The binder covered a mostly helical surface of a bacterial membrane-bound, FAD-containing D-sorbitol dehydrogenase, where aromatic and aliphatic side chains lay beside several basic ones. All structures and outcomes here were computed, so they are predictions of binding rather than measurements.

Target: MDINSPELTEYFYDLSVTLTGFSRFHLQGTGQGELYFKTIHEVIGPNILIDLLKLFHEIDEAAKKSDDNLIRTNRLRLEILGSEQLGPIARNIIKLWYVATWYELPKDWREMYGTKTQDRTFIPSSTAYPEGLLWPAIGVNPPGAKSPGYATWSEEPLVGLPKSKKS

Starting binder: MKEEFEKMLKILKKGYEKMEKKGVSEEKIEELITKAFNKAVDSLDNKGINFEKLEEEVMKVVDEQ

Predicted structure:
């Protein structure tokens, strides 16, 4: 599978929905998906990124075939989050979405697998930081949107906190 | 993952609100909450987040302000 295949963008959003708990509509609405995909690709290269996205697609397909969402969650935990190679990348994807920041991968990871020179802690875009999901998820204004009176009196309750079926 | 994140976010929100009531600057609160979030995510492996430890650490940070 080629890094430019359009299916990989779909797989990235599927993984991101599962990792973050946000809907695809919300993630697409941030406008950051292409930037984050490019960021990951530039840091870790195509091969490991393709492996991650194909693996999650296989997990997602197995869960759909069995009509069992627990398969998706359990295999994500065991095969991705618990993986020495893939776990640090998945945790970084969560941080990209929530705080708009790429964090330098662990030293052991870089020594084992290698990274590009872009593997440093950085914010991928100077305007990406207000798009981080953490602040709307906890019901506060995004960083950089600190102007008093910014639409606060007409705002609906934060929708990004998912309702639990049981608390 | 969703329910786990919901619980983590509630703990972080509580810490944010307590620091806000203490008059901690918005910039400092955002820094401290971001650090707590990142630490919780770094612990996210096949065993999940230790919520009792997360809440204890957040409240300790609040108390130190």
């Amino acid at each position: 599978m080629d890094i430019n295949s359009p299916e990989l963008t779909e797989y990235f959003y599927d993984l991101s929905v599962t990792l973050t708990g946000f809907s695809r509509f919300h993630l697409q609405g941030t406008g950051q998906g292409e930037l984050y995909f490019k960021t990951i690709h530039e840091v870790i290269g195509p091969n490991i990124l393709i492996d991650l996205l194909k693996l999650f697609h296989e997990i997602d397909e197995a869960a759909k075939k069995s009509d069992d969402n627990l398969i998706r969650t359990n295999r994500l935990r065991l095969e991705i989050l618990g993986s020495e190679q893939l776990g640090p990348i998945a945790r970084n994807i969560i941080k990209l979405w929530y705080v708009a920041t790429w964090y330098e991968l662990p030293k052991d990871w870089r020594e084992m697998y290698g990274t590009k020179t872009q593997d440093r802690t950085f914010i991928p875009s100077s305007t990406a930081y207000p798009e981080g999901l953490l602040w709307p998820a906890i019901g506060v204004n995004p960083p950089g949107a600190k102007s008093p009176g910014y639409a606060t009196w007409s705002e609906e309750p934060l929708v990004g906190l998912p309702k639990s079926k049981k608390s | 993952m969703k329910e786990e994140f919901e619980k983590m976010l509630k703990i972080l929100k509580k810490g944010y609100e307590k620091m806000e009531k203490k008059g901690v600057s918005e910039e400092k609160i955002e820094e401290l909450i971001t650090k707590a979030f990142n630490k919780a995510v770094d612990s996210l492996d096949n065993k999940g987040i230790n919520f009792e430890k997360l809440e204890e650490e957040v409240m300790k940070v609040v108390d130190e302000q």

In the 65-residue starting design, helix 1 lay against target Ile94, Tyr98 and Ile138, helix 2 against target Lys95 and Trp135, and the following loop near target Arg77. Each trial mutated the baseline, meaning the best binder so far.

## Trial 1

The binder received Leu9→Ile, Tyr16→Trp and Gly48→Pro. Leu9 had packed against target Ala137 and Ile138, and Tyr16 against target Trp135, Ile138 and Val140, while Gly48 grazed target Arg77.

The set was predicted to stabilize the complex and became the baseline. All three positions kept their partners, and binder Lys47 gained a backbone hydrogen bond to target Arg77, although some packing was lost elsewhere. Tryptophan may have covered the hydrophobic patch better, or proline stiffened the loop.

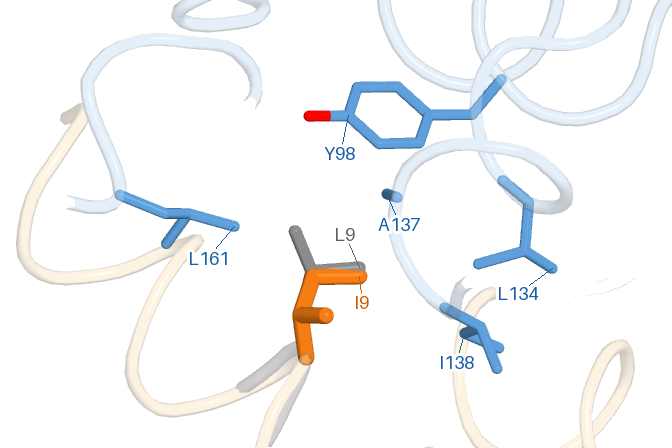
Leu9→Ile near target Ala137 and Ile138, with the old side chain gray, the new one orange and target residues blue. Here and below, any dashes link polar atoms that lie close in one sampled model; the text follows the consensus of the predictions, so the two can differ.

## Trial 2

This trial combined Phe5→Tyr, Glu6→Asp, Glu30→Asp and Leu44→Phe. On the target, Phe5 had touched Ile94 and Tyr98, Glu30 Tyr129, Trp135 and Pro143, and Leu44 Arg91. Glu6 had no steady partner.

The prediction was a less stable complex. Tyr5 added a hydrogen bond to the target's Leu19 backbone and Phe44 reached target Ile94, but Asp30 stopped packing against target Tyr129. The added contacts evidently did not guarantee a better fit.

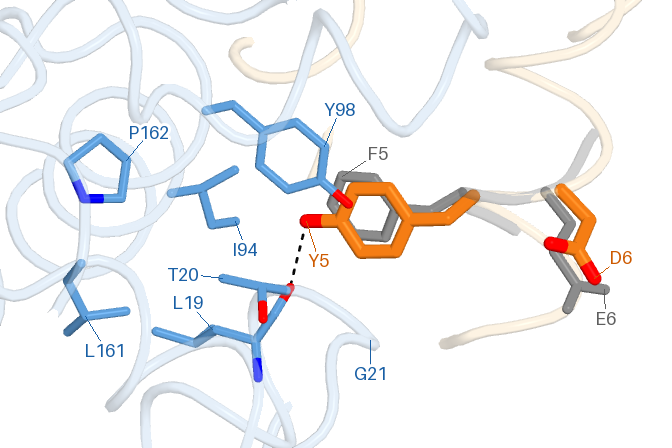
Phe5→Tyr and Glu6→Asp near target Leu19, Ile94 and Tyr98.

## Trial 3

The mutations were Glu4→Gln, Leu12→Phe, Phe37→Ile and Asp45→Tyr. Glu4 had formed a salt bridge with target Arg77, and Phe37 had rested on target Tyr98 and Leu134. Leu12 and Asp45 made only glancing contacts.

Together they were predicted to destabilize the complex. Ile37 kept its partners and Tyr45 met target Arg91, but neutral Gln4 lost Arg77, as did binder Lys47. Weaker anchoring there was a plausible cause.

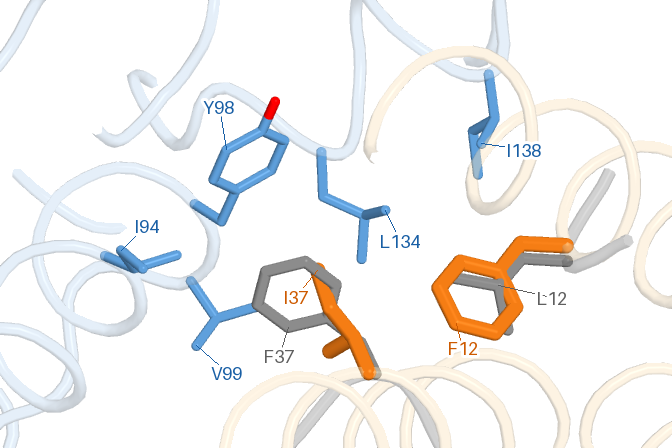
Phe37→Ile and Leu12→Phe near target Tyr98, Leu134 and Ile138.

## Trial 4

Phe5→Leu, Glu6→Asp, Lys13→Gln and Phe37→Tyr were tested together. Both phenylalanines had leaned on target Tyr98 and Lys13 on target Ile138, while Glu6 was free.

A large destabilization was predicted. Tyr37 kept its contacts and Gln13 hydrogen-bonded to the target's Ile138 backbone, but Leu5 exchanged target Ile94 and Tyr98 for Thr20. Leucine may have been too short to span that pocket.

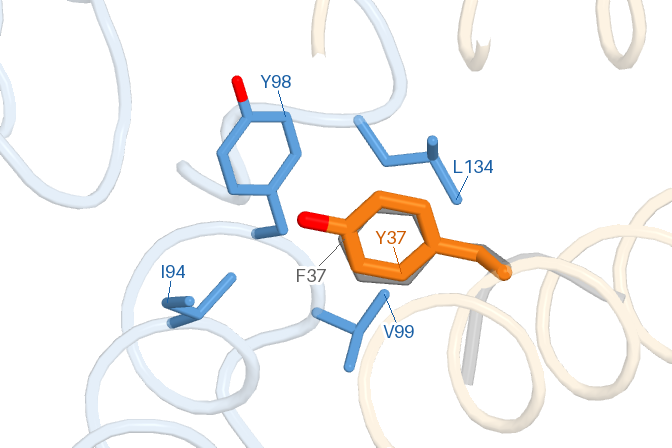
Phe37→Tyr near target Tyr98 and Leu134.

## Trial 5

Next came Glu6→Asn, Glu30→Arg and Asp42→Thr. Glu6 had no lasting contact, Glu30 had hydrogen-bonded to target Tyr129, and Asp42 had formed a salt bridge with target Lys95.

Predicted stability was essentially unchanged, and the baseline stayed. Arg30 left Tyr129 but still packed against target Trp135 and Pro143, and bonded to the target's Asn141 backbone. Thr42 hydrogen-bonded to Lys95. These substitute polar contacts may have compensated.

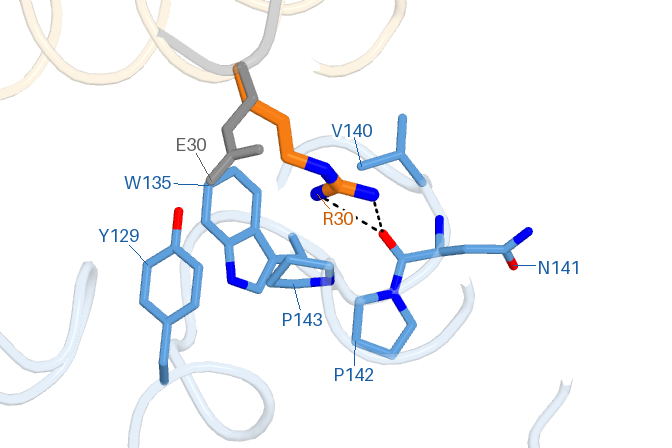
Glu30→Arg near target Tyr129, Trp135, Asn141 and Pro143.

## Trial 6

This variant carried Phe5→Met, Glu6→Phe and Ile33→Tyr. Phe5 had sat against target Ile94 and Tyr98, Glu6 was unengaged, and Ile33 had brushed target Leu134 and Ile138.

The combination was predicted to destabilize the complex strongly. Met5 kept both partners, Phe6 reached target Gly21, and Tyr33 pressed against Leu134 and Ile138. Binder Ile9 shifted from target Ile138 to Tyr98, hinting that the new rings crowded the interface.

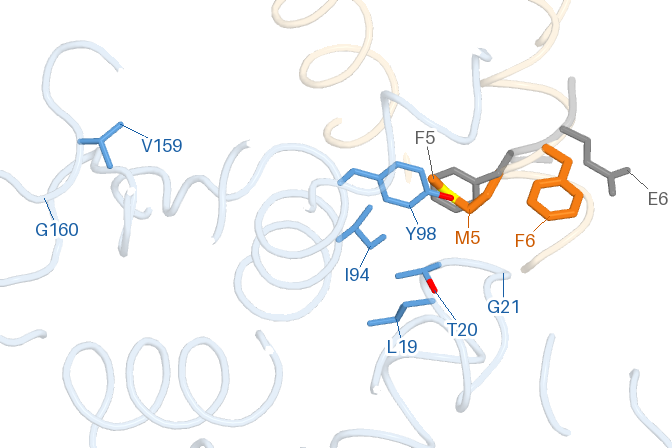
Phe5→Met and Glu6→Phe near target Gly21, Ile94 and Tyr98.

## Trial 7

The binder took Lys13→Trp, Glu26→Trp, Glu30→Phe and Val41→Asp. On the target, Lys13 had contacted Ile138, Glu26 had skimmed Asn141, Glu30 had bonded to Tyr129, and Val41 had nestled among Arg91, Ile94 and Lys95.

Predicted stability fell sharply. The binder could not be placed reliably, so its new contacts were unknown. Burying a charge at position 41 or adding three bulky rings could each have been responsible.

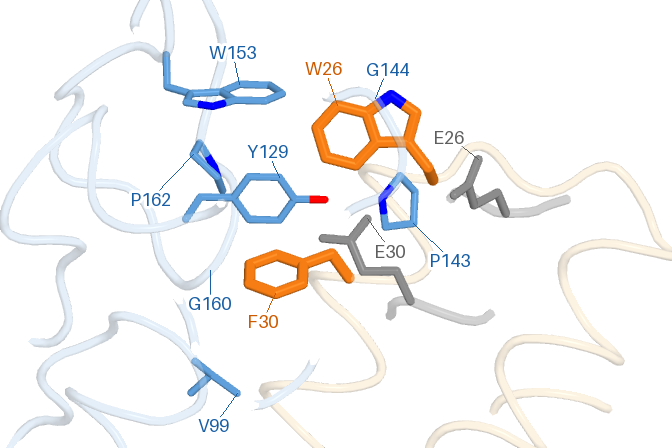
Glu30→Phe and Glu26→Trp, with target Tyr129 and Pro143 among the residues drawn.

## Trial 8

Lys2→Asn accompanied Val41→Gln and Asp42→Glu. Lys2 had no steady partner, Val41 had packed against target Arg91, Ile94 and Lys95, and Asp42 had paired with that lysine.

These mutations were predicted to leave the complex far less stable. Glu42 preserved the salt bridge and Asn2 grazed target Gly21, while Gln41 lost Arg91. A longer, polar side chain probably suited valine's snug site poorly.

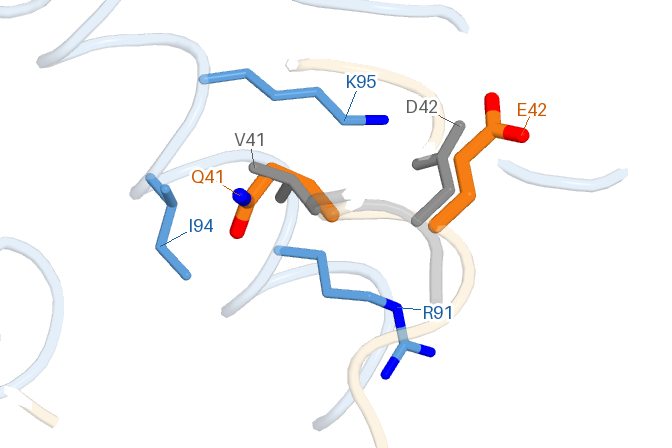
Val41→Gln and Asp42→Glu near target Arg91, Ile94 and Lys95.

## Trial 9

The set comprised Ile33→Val, Asn38→Ala, Leu44→His and Lys47→Trp. Ile33 had lightly touched target Leu134 and Ile138. Asn38 had packed against target Lys95 and hydrogen-bonded to target Tyr103, while Leu44 and Lys47 made backbone hydrogen bonds to target Arg91 and Arg77, respectively.

Strong destabilization was predicted. Ala38 lost the Tyr103 bond and the Lys95 contact, and His44 hardly reached Arg91. These losses apparently outweighed Trp47's new packing against target Arg77 and Leu81.

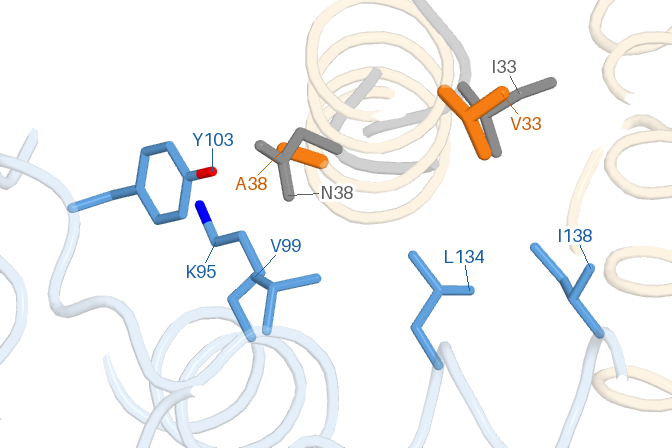
Asn38→Ala and Ile33→Val near target Lys95, Tyr103, Leu134 and Ile138.

## Trial 10

Here the mutations were Ile9→His, Glu27→Asp, Asp45→Ile and Asn46→Asp. Ile9 had packed against target Ala137 and Ile138. Glu27 was unengaged, and Asp45 and Asn46 hovered near target Arg77 and Gly82.

The group was predicted to stabilize the complex and was carried forward as the baseline. His9 gave up Ile138 but packed against target Tyr98 and hydrogen-bonded to it. Ile45 made a backbone-to-backbone hydrogen bond with Gly82, and binder Pro48 settled onto Arg77. Histidine, both aromatic and polar, plausibly suited the tyrosine, though its effect was not isolated.

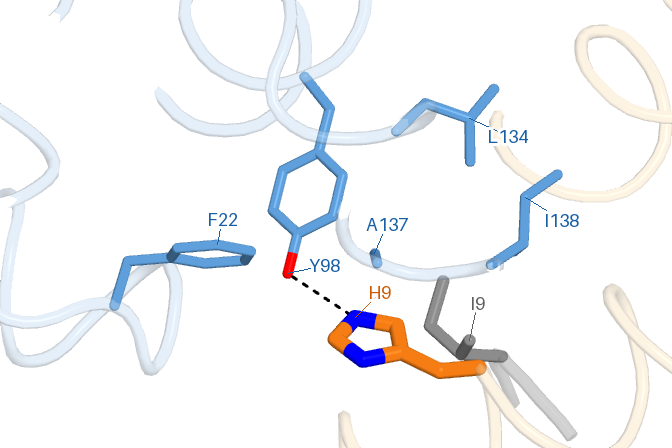
Ile9→His near target Tyr98, Ala137 and Ile138.

## Trial 11

Glu4→Asp, Thr34→Val, Phe37→Lys and Lys47→Glu went in together. Glu4 and Lys47 had both held target Arg77, Thr34 had touched target Val99, and Phe37 target Lys95 and Tyr98.

The complex was predicted to be destabilized. Val34 kept its contact, but the shorter Asp4 lost the salt bridge and Glu47 the backbone bond. Lys37 retained only Tyr98, which lost its hydrogen bond to binder His9. Loosening at both Arg77 and Tyr98 probably contributed.

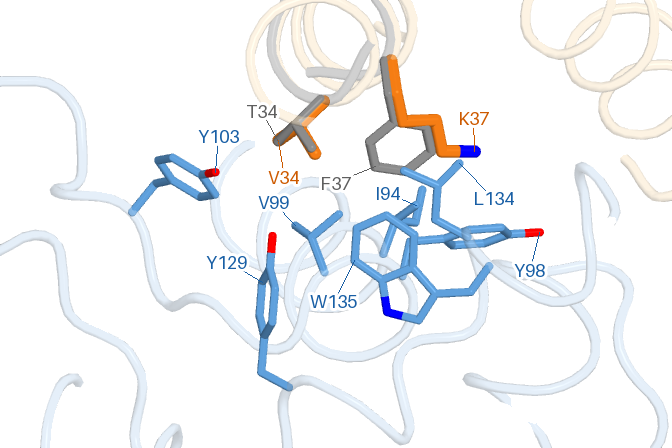
Thr34→Val and Phe37→Lys near target Tyr98 and Val99.

## Trial 12

This trial introduced Leu12→Ala, Glu30→Asn, Asp42→Asn and Leu44→Phe. On the target, Leu12 had grazed Leu134 and Ile138, while the other three had bonded to Tyr129, Lys95 and Arg91, respectively.

The predicted destabilization was large. Asn30 still bonded to Tyr129, Asn42 replaced the salt bridge with a hydrogen bond, and Phe44 reached target Leu81 and Ile94. Binder Ile45 lost target Gly82. The ring may have displaced the loop, or Ala12 left a cavity.

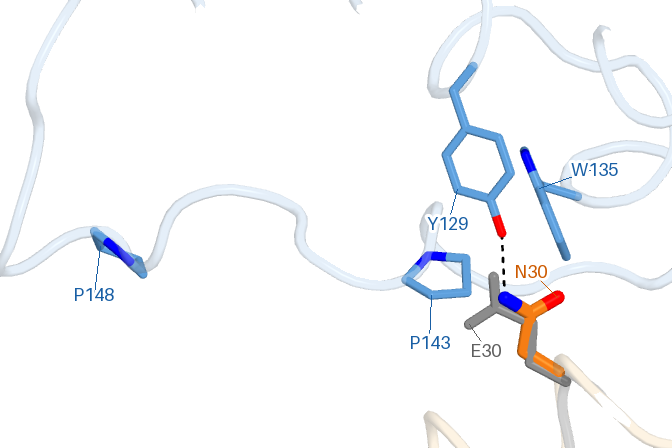
Glu30→Asn near target Tyr129, Trp135 and Pro143.

## Trial 13

Phe5→Met was joined by Glu17→Asp and Ile45→Asp. Phe5 had contacted target Thr20, Ile94 and Tyr98, Glu17 nothing steadily, and Ile45 the target's Gly82 backbone.

No appreciable change in stability was predicted, so the baseline stood. Met5 kept Thr20 and Tyr98, suggesting that a long, flexible hydrophobe could stand in for the ring. Asp45 lost Gly82 and binder Lys47 lost target Arg77, so neither backbone bond appeared essential.

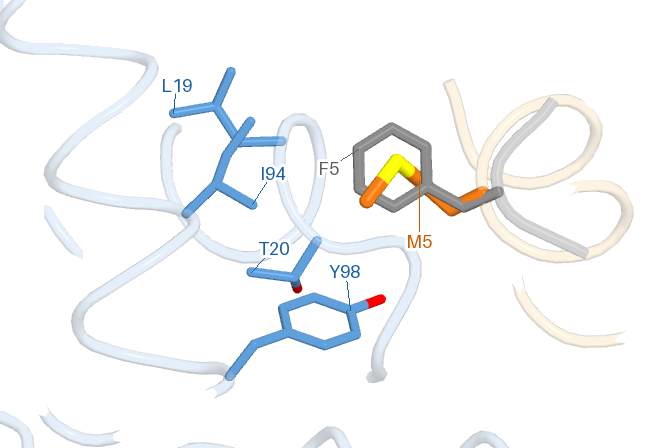
Phe5→Met near target Thr20, Ile94 and Tyr98.

## Trial 14

The binder received Glu4→Lys, Leu12→His, Glu30→Gly and Asn38→Asp. On the target, Glu4 had paired with Arg77, Leu12 had brushed Leu134 and Ile138, Glu30 had touched Tyr129, Trp135 and Pro143, and Asn38 had bonded to Tyr103.

This set was predicted to destabilize the complex severely. Asp38 kept its contacts, but Lys4 lost the salt bridge and Gly30 nearly all its packing. Repulsion from Arg77 and a glycine-weakened helix were both plausible causes.

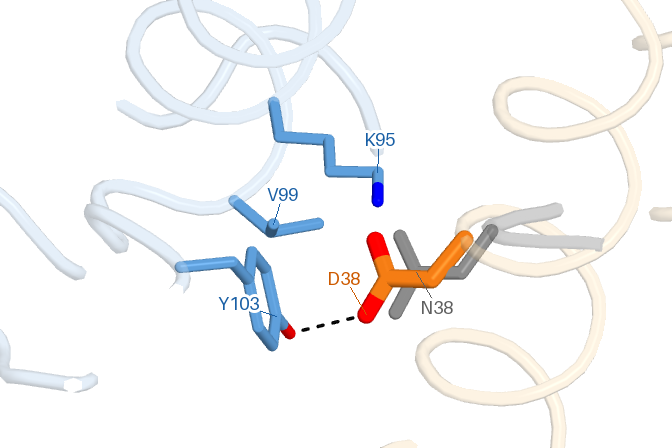
Asn38→Asp near target Lys95, Val99 and Tyr103.

## Trial 15

The mutations were Lys13→Arg, Glu30→Gln and Lys47→Tyr. Lys13 had rested on target Ile138, while Glu30 and Lys47 had hydrogen-bonded to target Tyr129 and Arg77, respectively.

Predicted stability declined. Arg13 kept its contact, but both hydrogen bonds disappeared. Each had also been lost in a trial with no net change, so the contacts did not clearly explain this result.

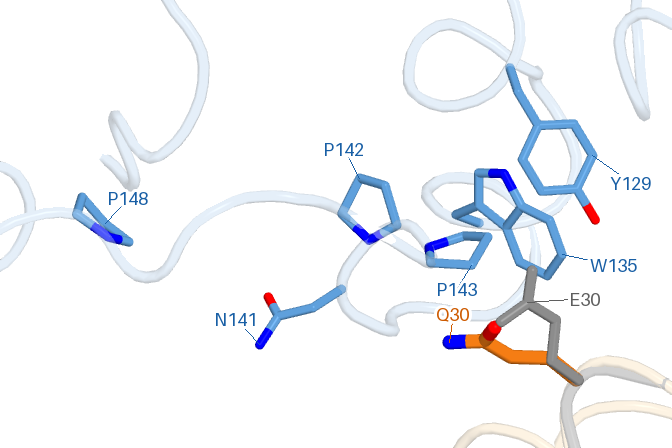
Glu30→Gln near target Tyr129, Trp135 and Pro143.

## Trial 16

Phe5→Leu, Glu30→His and Lys39→Leu were combined. Phe5 had packed against target Thr20, Ile94 and Tyr98, Glu30 had bonded to target Tyr129, and Lys39 had no steady partner.

They were predicted to destabilize the complex. His30 traded Tyr129 for the target's Asn141 backbone, as arginine had without a net penalty. Leu5 again kept only Thr20, making its lost packing the likelier cause.

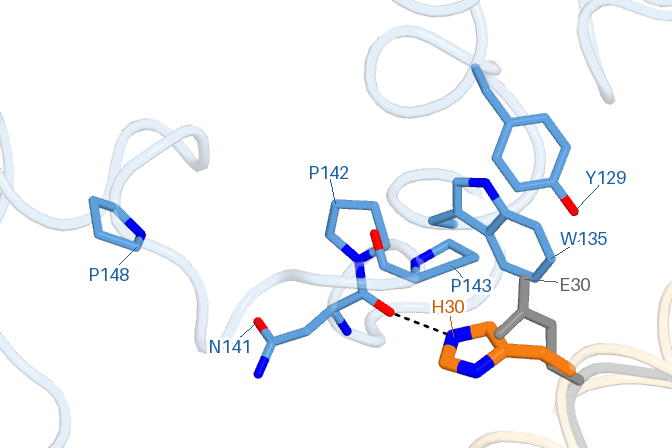
Glu30→His near target Tyr129, Trp135, Asn141 and Pro143.

## What the predictions favored

The best design came from trial 10 and included the trial 1 mutations. It was predicted to form a more stable complex than the starting binder, with a confidently modelled interface.

Final binder: MKEEFEKMHKILKKGWEKMEKKGVSEDKIEELITKAFNKAVDSLIDKPINFEKLEEEVMKVVDEQ

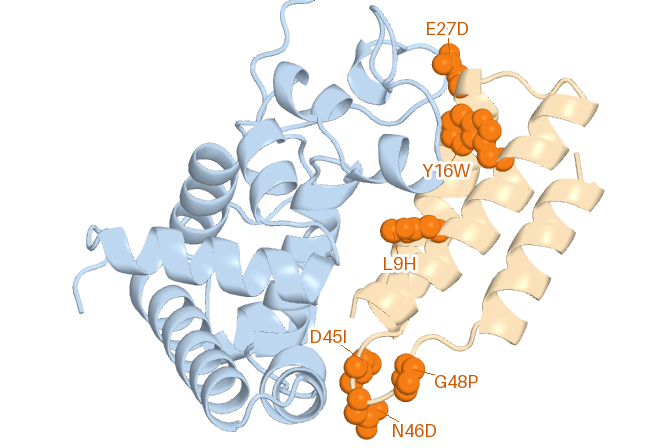
The final complex, with the target pale blue, the binder pale orange and side chains differing from the start shown as orange spheres.

Mutations always came in groups, so individual preferences remained inferences. The predictions favored surrounding target Tyr98 with binder Phe5, His9 and Phe37, and covering target Trp135, Ile138 and Val140 with Trp16. They also favored compact, hydrophobic Val41 against target Ile94, Glu4 reaching target Arg77, and Asn38 bonding to target Tyr103. Binder position 30 accommodated glutamate or arginine against target Trp135 and Pro143, and position 42 aspartate or threonine beside target Lys95.

On the binder, the predictions argued against leucine at position 5, polar residues at 41, shortening or removing the acid at 4, and replacing Leu12, Phe37 or Leu44. Extra aromatic bulk at positions 6, 33 and 44 added contacts, but appeared only in designs predicted to be less stable.